# Fitting a minibinder to a response regulator receiver

How do you cover an oily patch of protein without stranding the polar groups around it? That is the problem posed by this site on a response regulator receiver from Rhodomicrobium. Leucine, isoleucine and methionine lie beside an arginine and exposed loop backbone, and any polar group that loses its water needs another partner.

The target sequence: MVEQRALAGARVLIVEDDALSAHVAQEMLAELGCSVTGVAASVDQALHEINNEKQLDCVMLDVRLGRELSSDIATYLLQQNLPFIICSGYDIKLPGMNIPVVDKPYTVAALAQALSLAMTQKAL

The starting binder, 63 residues long: MLRNFIRLLEMVAALEERDDRLFYFNLAEAAYEIVIQEELTEEERREFEEAKRTYEEFKEEFQ

All structures and binding outcomes here are computed predictions, not measurements. Each round makes two replacements in the binder and compares the result with the best design so far, initially the starting sequence.

## Round 1: R7V and A30V

What R7V and A30V do to predicted binding is weaken it sharply. Binder R7 had hydrogen-bonded to the backbone of target P95 and G96, while A30 rested against target T75. The variant cannot be placed reliably. Valine suits helices poorly, so either replacement could be responsible.

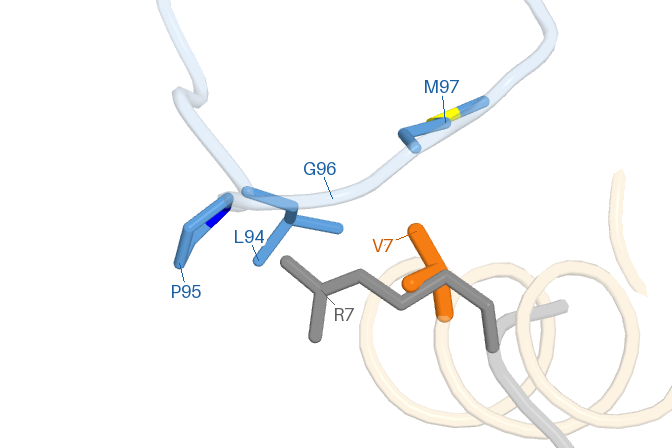
R7V beside target P95, G96 and M97, with the old side chain gray, the new one orange and target residues blue. Only one of the repeated predictions is pictured each time, with dashes for its possible hydrogen bonds; the text goes by what most predictions agree on, which may be fewer bonds.

## Round 2: N4F and M11A

Bottom line on N4F and M11A: predicted binding is about the same. F4 trades a hydrogen bond to target N98 for hydrophobic contact with L78, M97, I99 and L124. Little A11 loses target M97 and only grazes L94. Gain and loss may cancel, and neither replacement is kept.

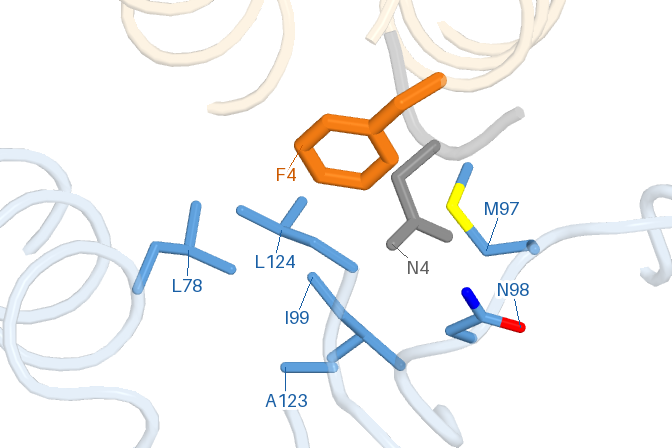
N4F among target L78, M97, N98, I99 and L124.

## Round 3: D19P and F23I

Swap in D19P and F23I and the binder ends up far weaker in the prediction. Binder D19 had formed a salt bridge with target R64, and F23 had nestled among target V63, S70, S71, A74 and I86. No dependable pose emerges; losing the charge or the broad ring could explain why.

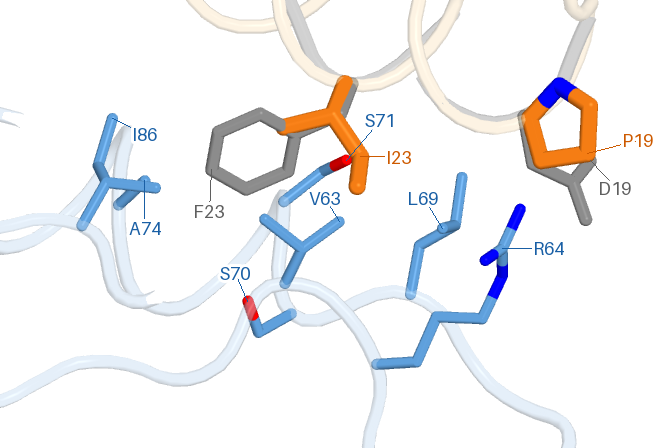
D19P and F23I laid onto the earlier pose, near target V63, R64 and I86.

## Round 4: R3Y and Y24F

The predicted effect of R3Y and Y24F on binding is roughly neutral. Binder position 3 hardly engages the target either way. F24 keeps target I86 and exchanges M97 for Y90, suggesting that the hydroxyl is dispensable here. The starting design stays.

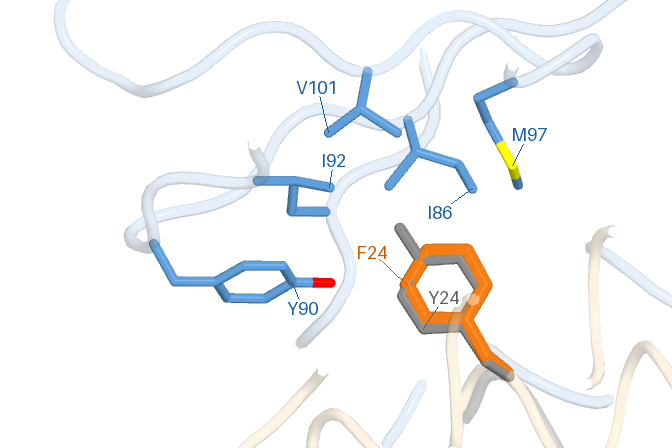
Y24F near target I86, Y90 and M97.

## Round 5: R7K and L15M

R7K and L15M leave modelled binding much as it is. K7 retains a hydrogen bond to the backbone of target P95, while M15 keeps target I92 and adds Y90. Both preserve the original chemical character, and neither is carried forward.

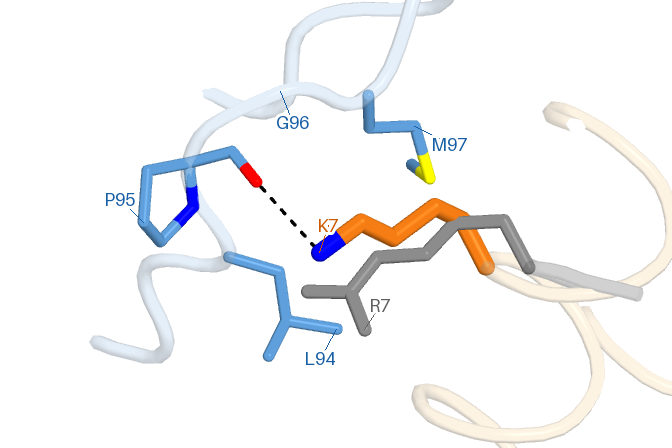
R7K alongside target P95, G96 and M97.

## Round 6: R7N and D20G

Bottom line on R7N and D20G: little predicted change, so both are set aside. N7 still hydrogen-bonds to the backbone of target G96. G20 nearly loses target Y90, but binder E17 gains a hydrogen bond to that tyrosine, perhaps compensating.

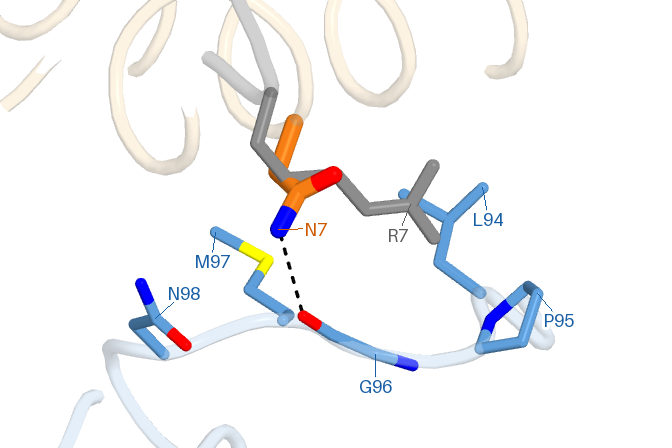
R7N by target G96, M97 and N98.

## Round 7: R7L and I34M

Swap in R7L and I34M and the design is predicted to bind more strongly. L7 gives up the backbone hydrogen bonds but still lies against target M97. On the binder's second helix, M34 keeps target L78 and reaches Q79.

Leucine may avoid the cost of partly burying a charge, and flexible methionine may fit the target helix better. Their shares cannot be separated, and both enter the best design so far.

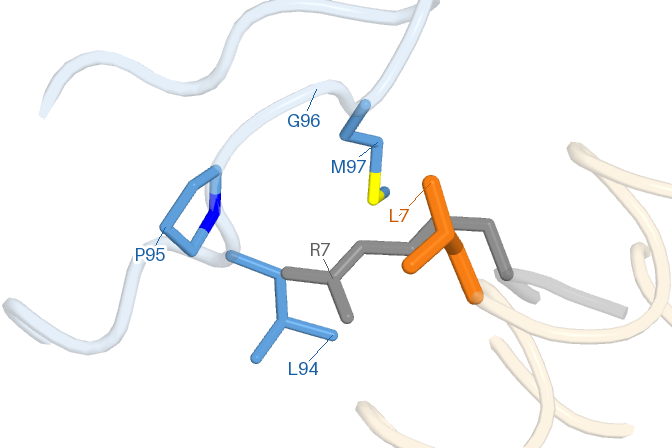
R7L facing target L94, P95, G96 and M97.

## Round 8: R3K and D20N

The effect of R3K and D20N on computed binding is strongly negative, with no trustworthy pose. Binder R3 had no lasting contact, but in the best design so far D20 forms a salt bridge with target R64. Neutralizing it may hurt, although D20G was tolerated in round 6, on a design without that bridge.

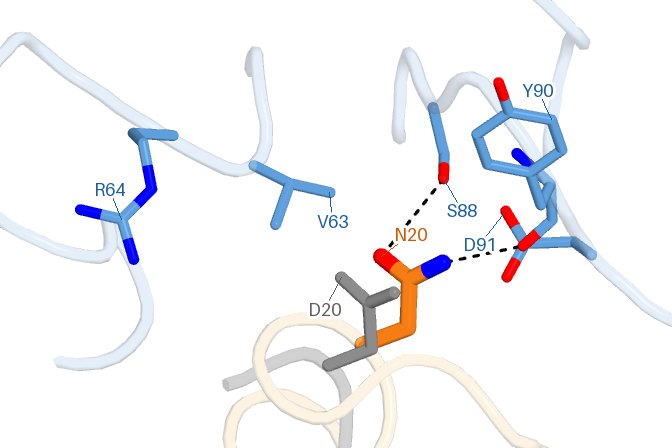
D20N near target R64 and Y90.

## Round 9: M1Q and A31I

What M1Q and A31I do to predicted binding is weaken it. Polar Q1 loses methionine's contact with target L78. I31 reaches target L124, while binder L27 slips off target T75. The new contact apparently fails to repay the lost packing.

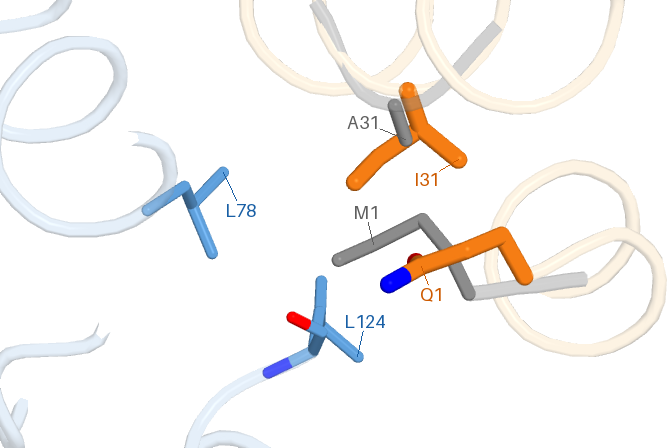
M1Q and A31I with target L78 and L124.

## Round 10: N4I and M11I

Bottom line on N4I and M11I: much poorer predicted binding, and no reliable placement. Isoleucine cannot make N4's side-chain hydrogen bond to target N98, and its branching may fit badly where M11 met target L94 and M97. Round 2 tolerated replacements at both positions, so shape may be the trouble.

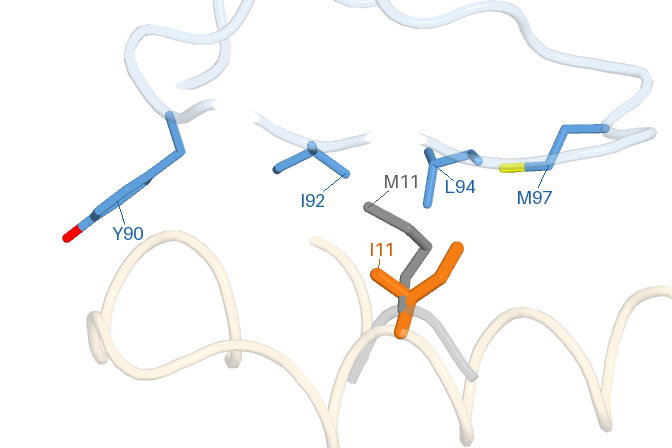
M11I beside target I92, L94 and M97.

## Round 11: M1W and L15I

Swap in M1W and L15I and the binder is expected to be weaker. W1 still meets target L78, but I15 holds only Y90 of the target's Y90 and I92 pair. Binder M34 also loses target L78 and Q79. Although binder Y24 picks up I92, packing seems worse overall.

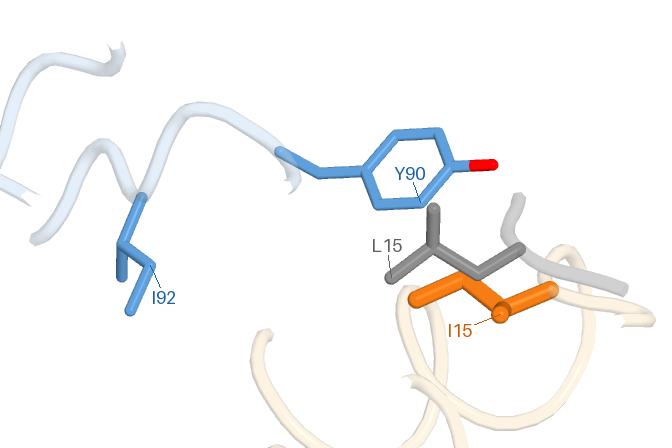
L15I next to target Y90 and I92.

## Round 12: D19E and N26R

The modelled effect of D19E and N26R on binding is severely negative. One lengthens the acid facing target R64; the other puts a long cation where asparagine hydrogen-bonded to target S71. Either could upset a close polar fit, but the pose is too uncertain to tell.

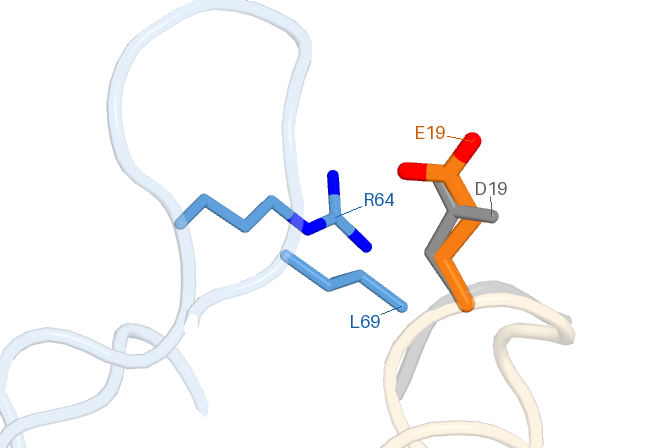
D19E with target R64 and L69.

## Round 13: D19E and M34Q

D19E and M34Q greatly weaken predicted binding. E19 keeps the salt bridge to target R64 but loses L69, and Q34 only brushes target L78 and Q79. Binder M1 leaves L78 too. Preserving the charge pair seems insufficient when hydrophobic packing erodes.

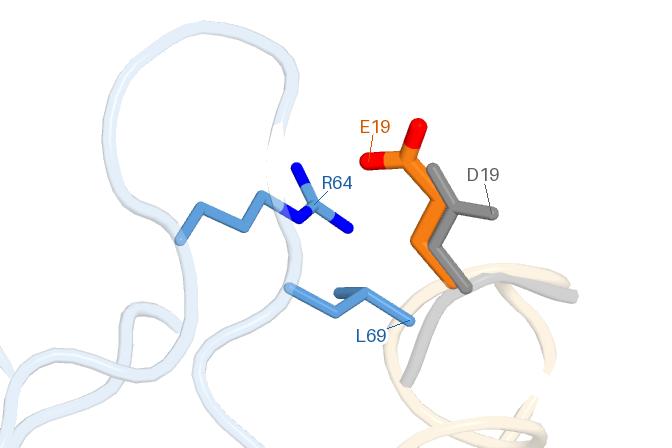
D19E opposite target R64 and L69.

## Round 14: N4Q and F58Y

Bottom line on N4Q and F58Y: greatly improved predicted binding. One methylene longer than asparagine, Q4 hydrogen-bonds to the backbone of target G96 and N98 and lies against M97, N98 and L124. Binder A31 and M34 also gain L124, though M1 loses target L78 and L27 loses target T75.

Y58, on the binder's third helix, makes no steady contact, so Q4 is the likelier cause. Both join the best design so far.

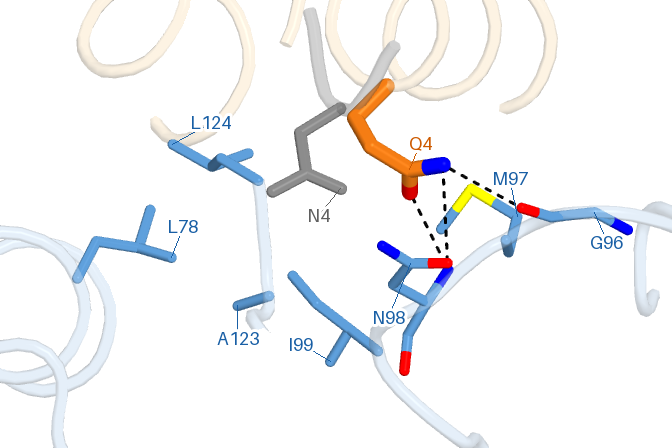
N4Q among target G96, M97, N98 and L124.

## Round 15: R3I and L15W

Swap in R3I and L15W and the binder ends up with far weaker computed binding and no settled pose. Binder R3 had merely skimmed target P95, whereas L15 sat against target Y90 and I92. Tryptophan may be too bulky for a spot that earlier accepted slender methionine.

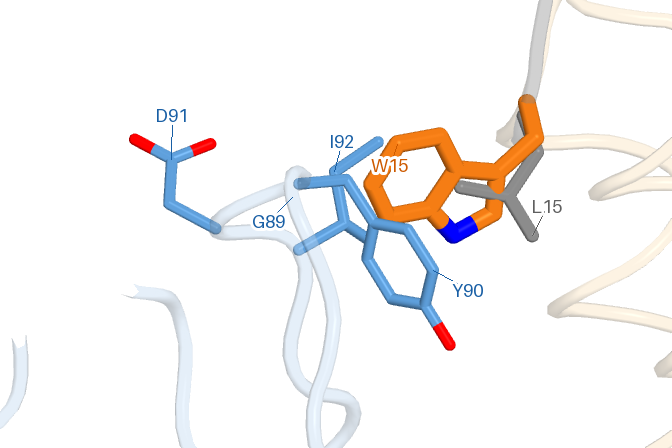
L15W laid onto the earlier pose, beside target Y90 and I92.

## Round 16: L7R and E47I

The predicted effect of L7R and E47I on binding is strongly negative. R7 regains a hydrogen bond to the backbone of target P95 but gives up leucine's contacts with L94 and G96. Binder A31 and M34 both lose target L124. This supports leucine at position 7, though position 47, outside the interface, could act through the fold.

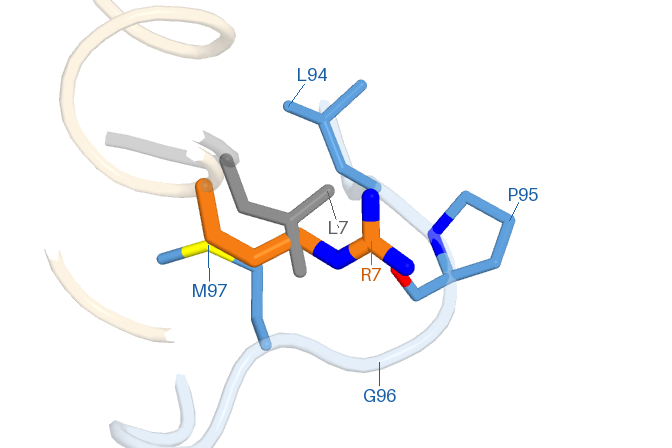
L7R by target L94, P95, G96 and M97.

## Round 17: L7Y and M11D

What L7Y and M11D do to modelled binding is weaken it drastically. The binder shifts: Y7 moves to target N98, D11 scarcely reaches target L94 and P95, and Q4 loses its backbone hydrogen bonds. A carboxylate probably suits the greasy surface of target I92, L94 and M97 poorly.

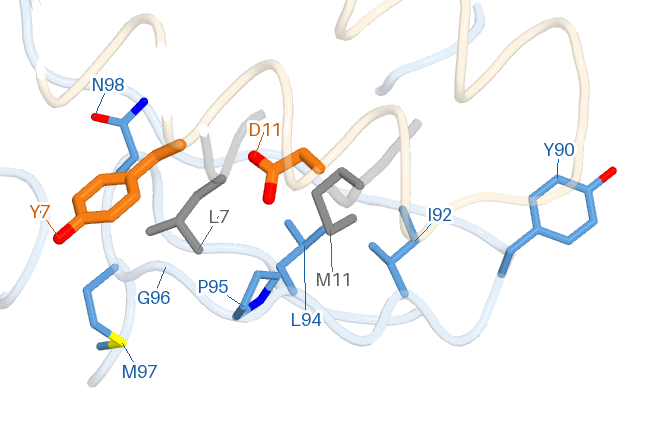
L7Y and M11D near target I92, L94, M97 and N98.

## Round 18: M11Q and D19K

Bottom line on M11Q and D19K: far poorer predicted binding, without a credible pose. Q11 offers an amide to that same greasy surface, while K19 puts a positive charge where aspartate paired with target R64. Both are plausible liabilities.

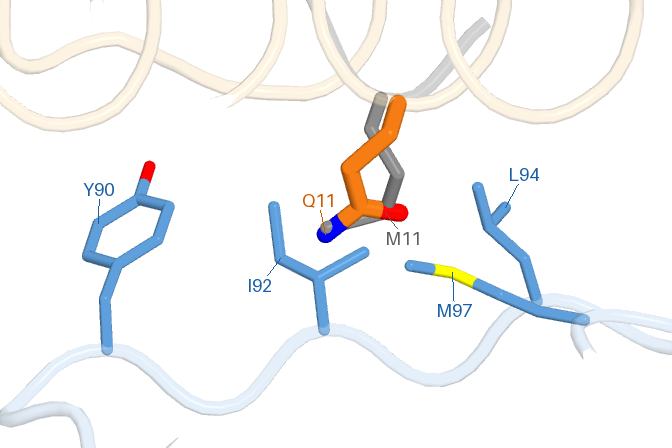
M11Q facing target I92, L94 and M97.

## Round 19: M1V and Q4A

Swap in M1V and Q4A and the binder is predicted to be much weaker. A4 still touches target L124 but cannot make glutamine's hydrogen bonds. Binder V1 only skims L124, A31 loses it, and L7 leaves target L94. This fits Q4 anchoring the first helix, although M1V may contribute.

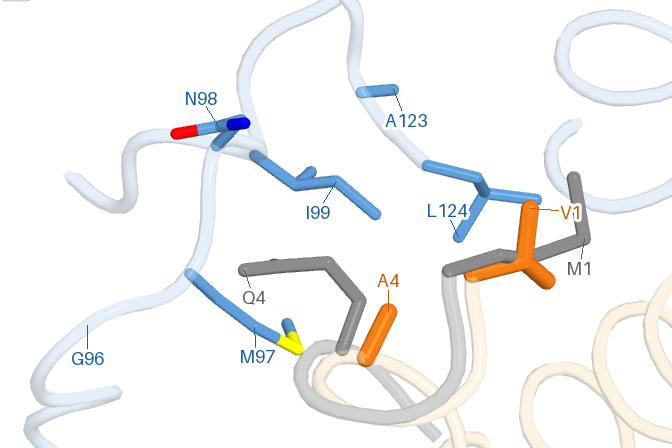
M1V and Q4A around target G96, N98 and L124.

## The resulting design: N4Q, R7L, I34M and F58Y

The best design overall comes from round 14 and includes the round 7 replacements. Its interface is confidently modelled, and its predicted binding is far better than the starting design's.

Its sequence: MLRQFILLLEMVAALEERDDRLFYFNLAEAAYEMVIQEELTEEERREFEEAKRTYEEYKEEFQ

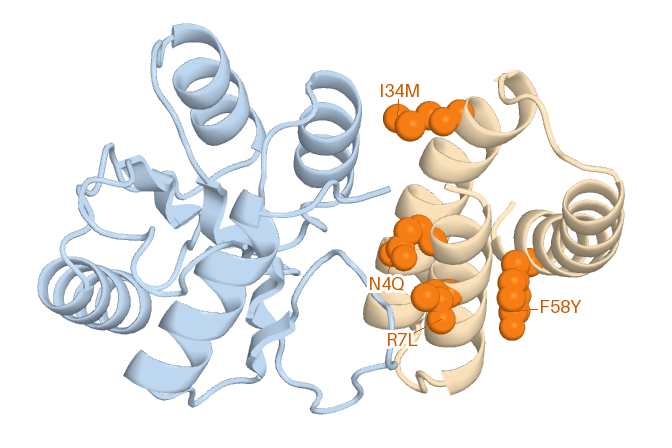
The final complex, with the target pale blue, the binder pale orange and the N4Q, R7L, I34M and F58Y side chains as orange spheres.

## What this target wants

Because replacements came in pairs, preferences at single positions are inferences. Along the target loop from Y90 to N98, the predictions favor glutamine at binder position 4 to reach the backbone, followed by medium-sized hydrophobic side chains: L7, M11 and L15.

On the binder's second helix, they favor keeping aspartate at 19 against target R64, the F23 ring among target V63, A74 and I86, an aromatic at 24, and N26 paired with target S71. Methionine at 34 extends the interface over target L78, Q79 and L124.

The predictions argue against polar or charged residues at binder position 11, a return to arginine at 7, and tryptophan at 15. Every pair that altered D19 fares much worse, and even a mild-looking replacement such as D20N deserves caution.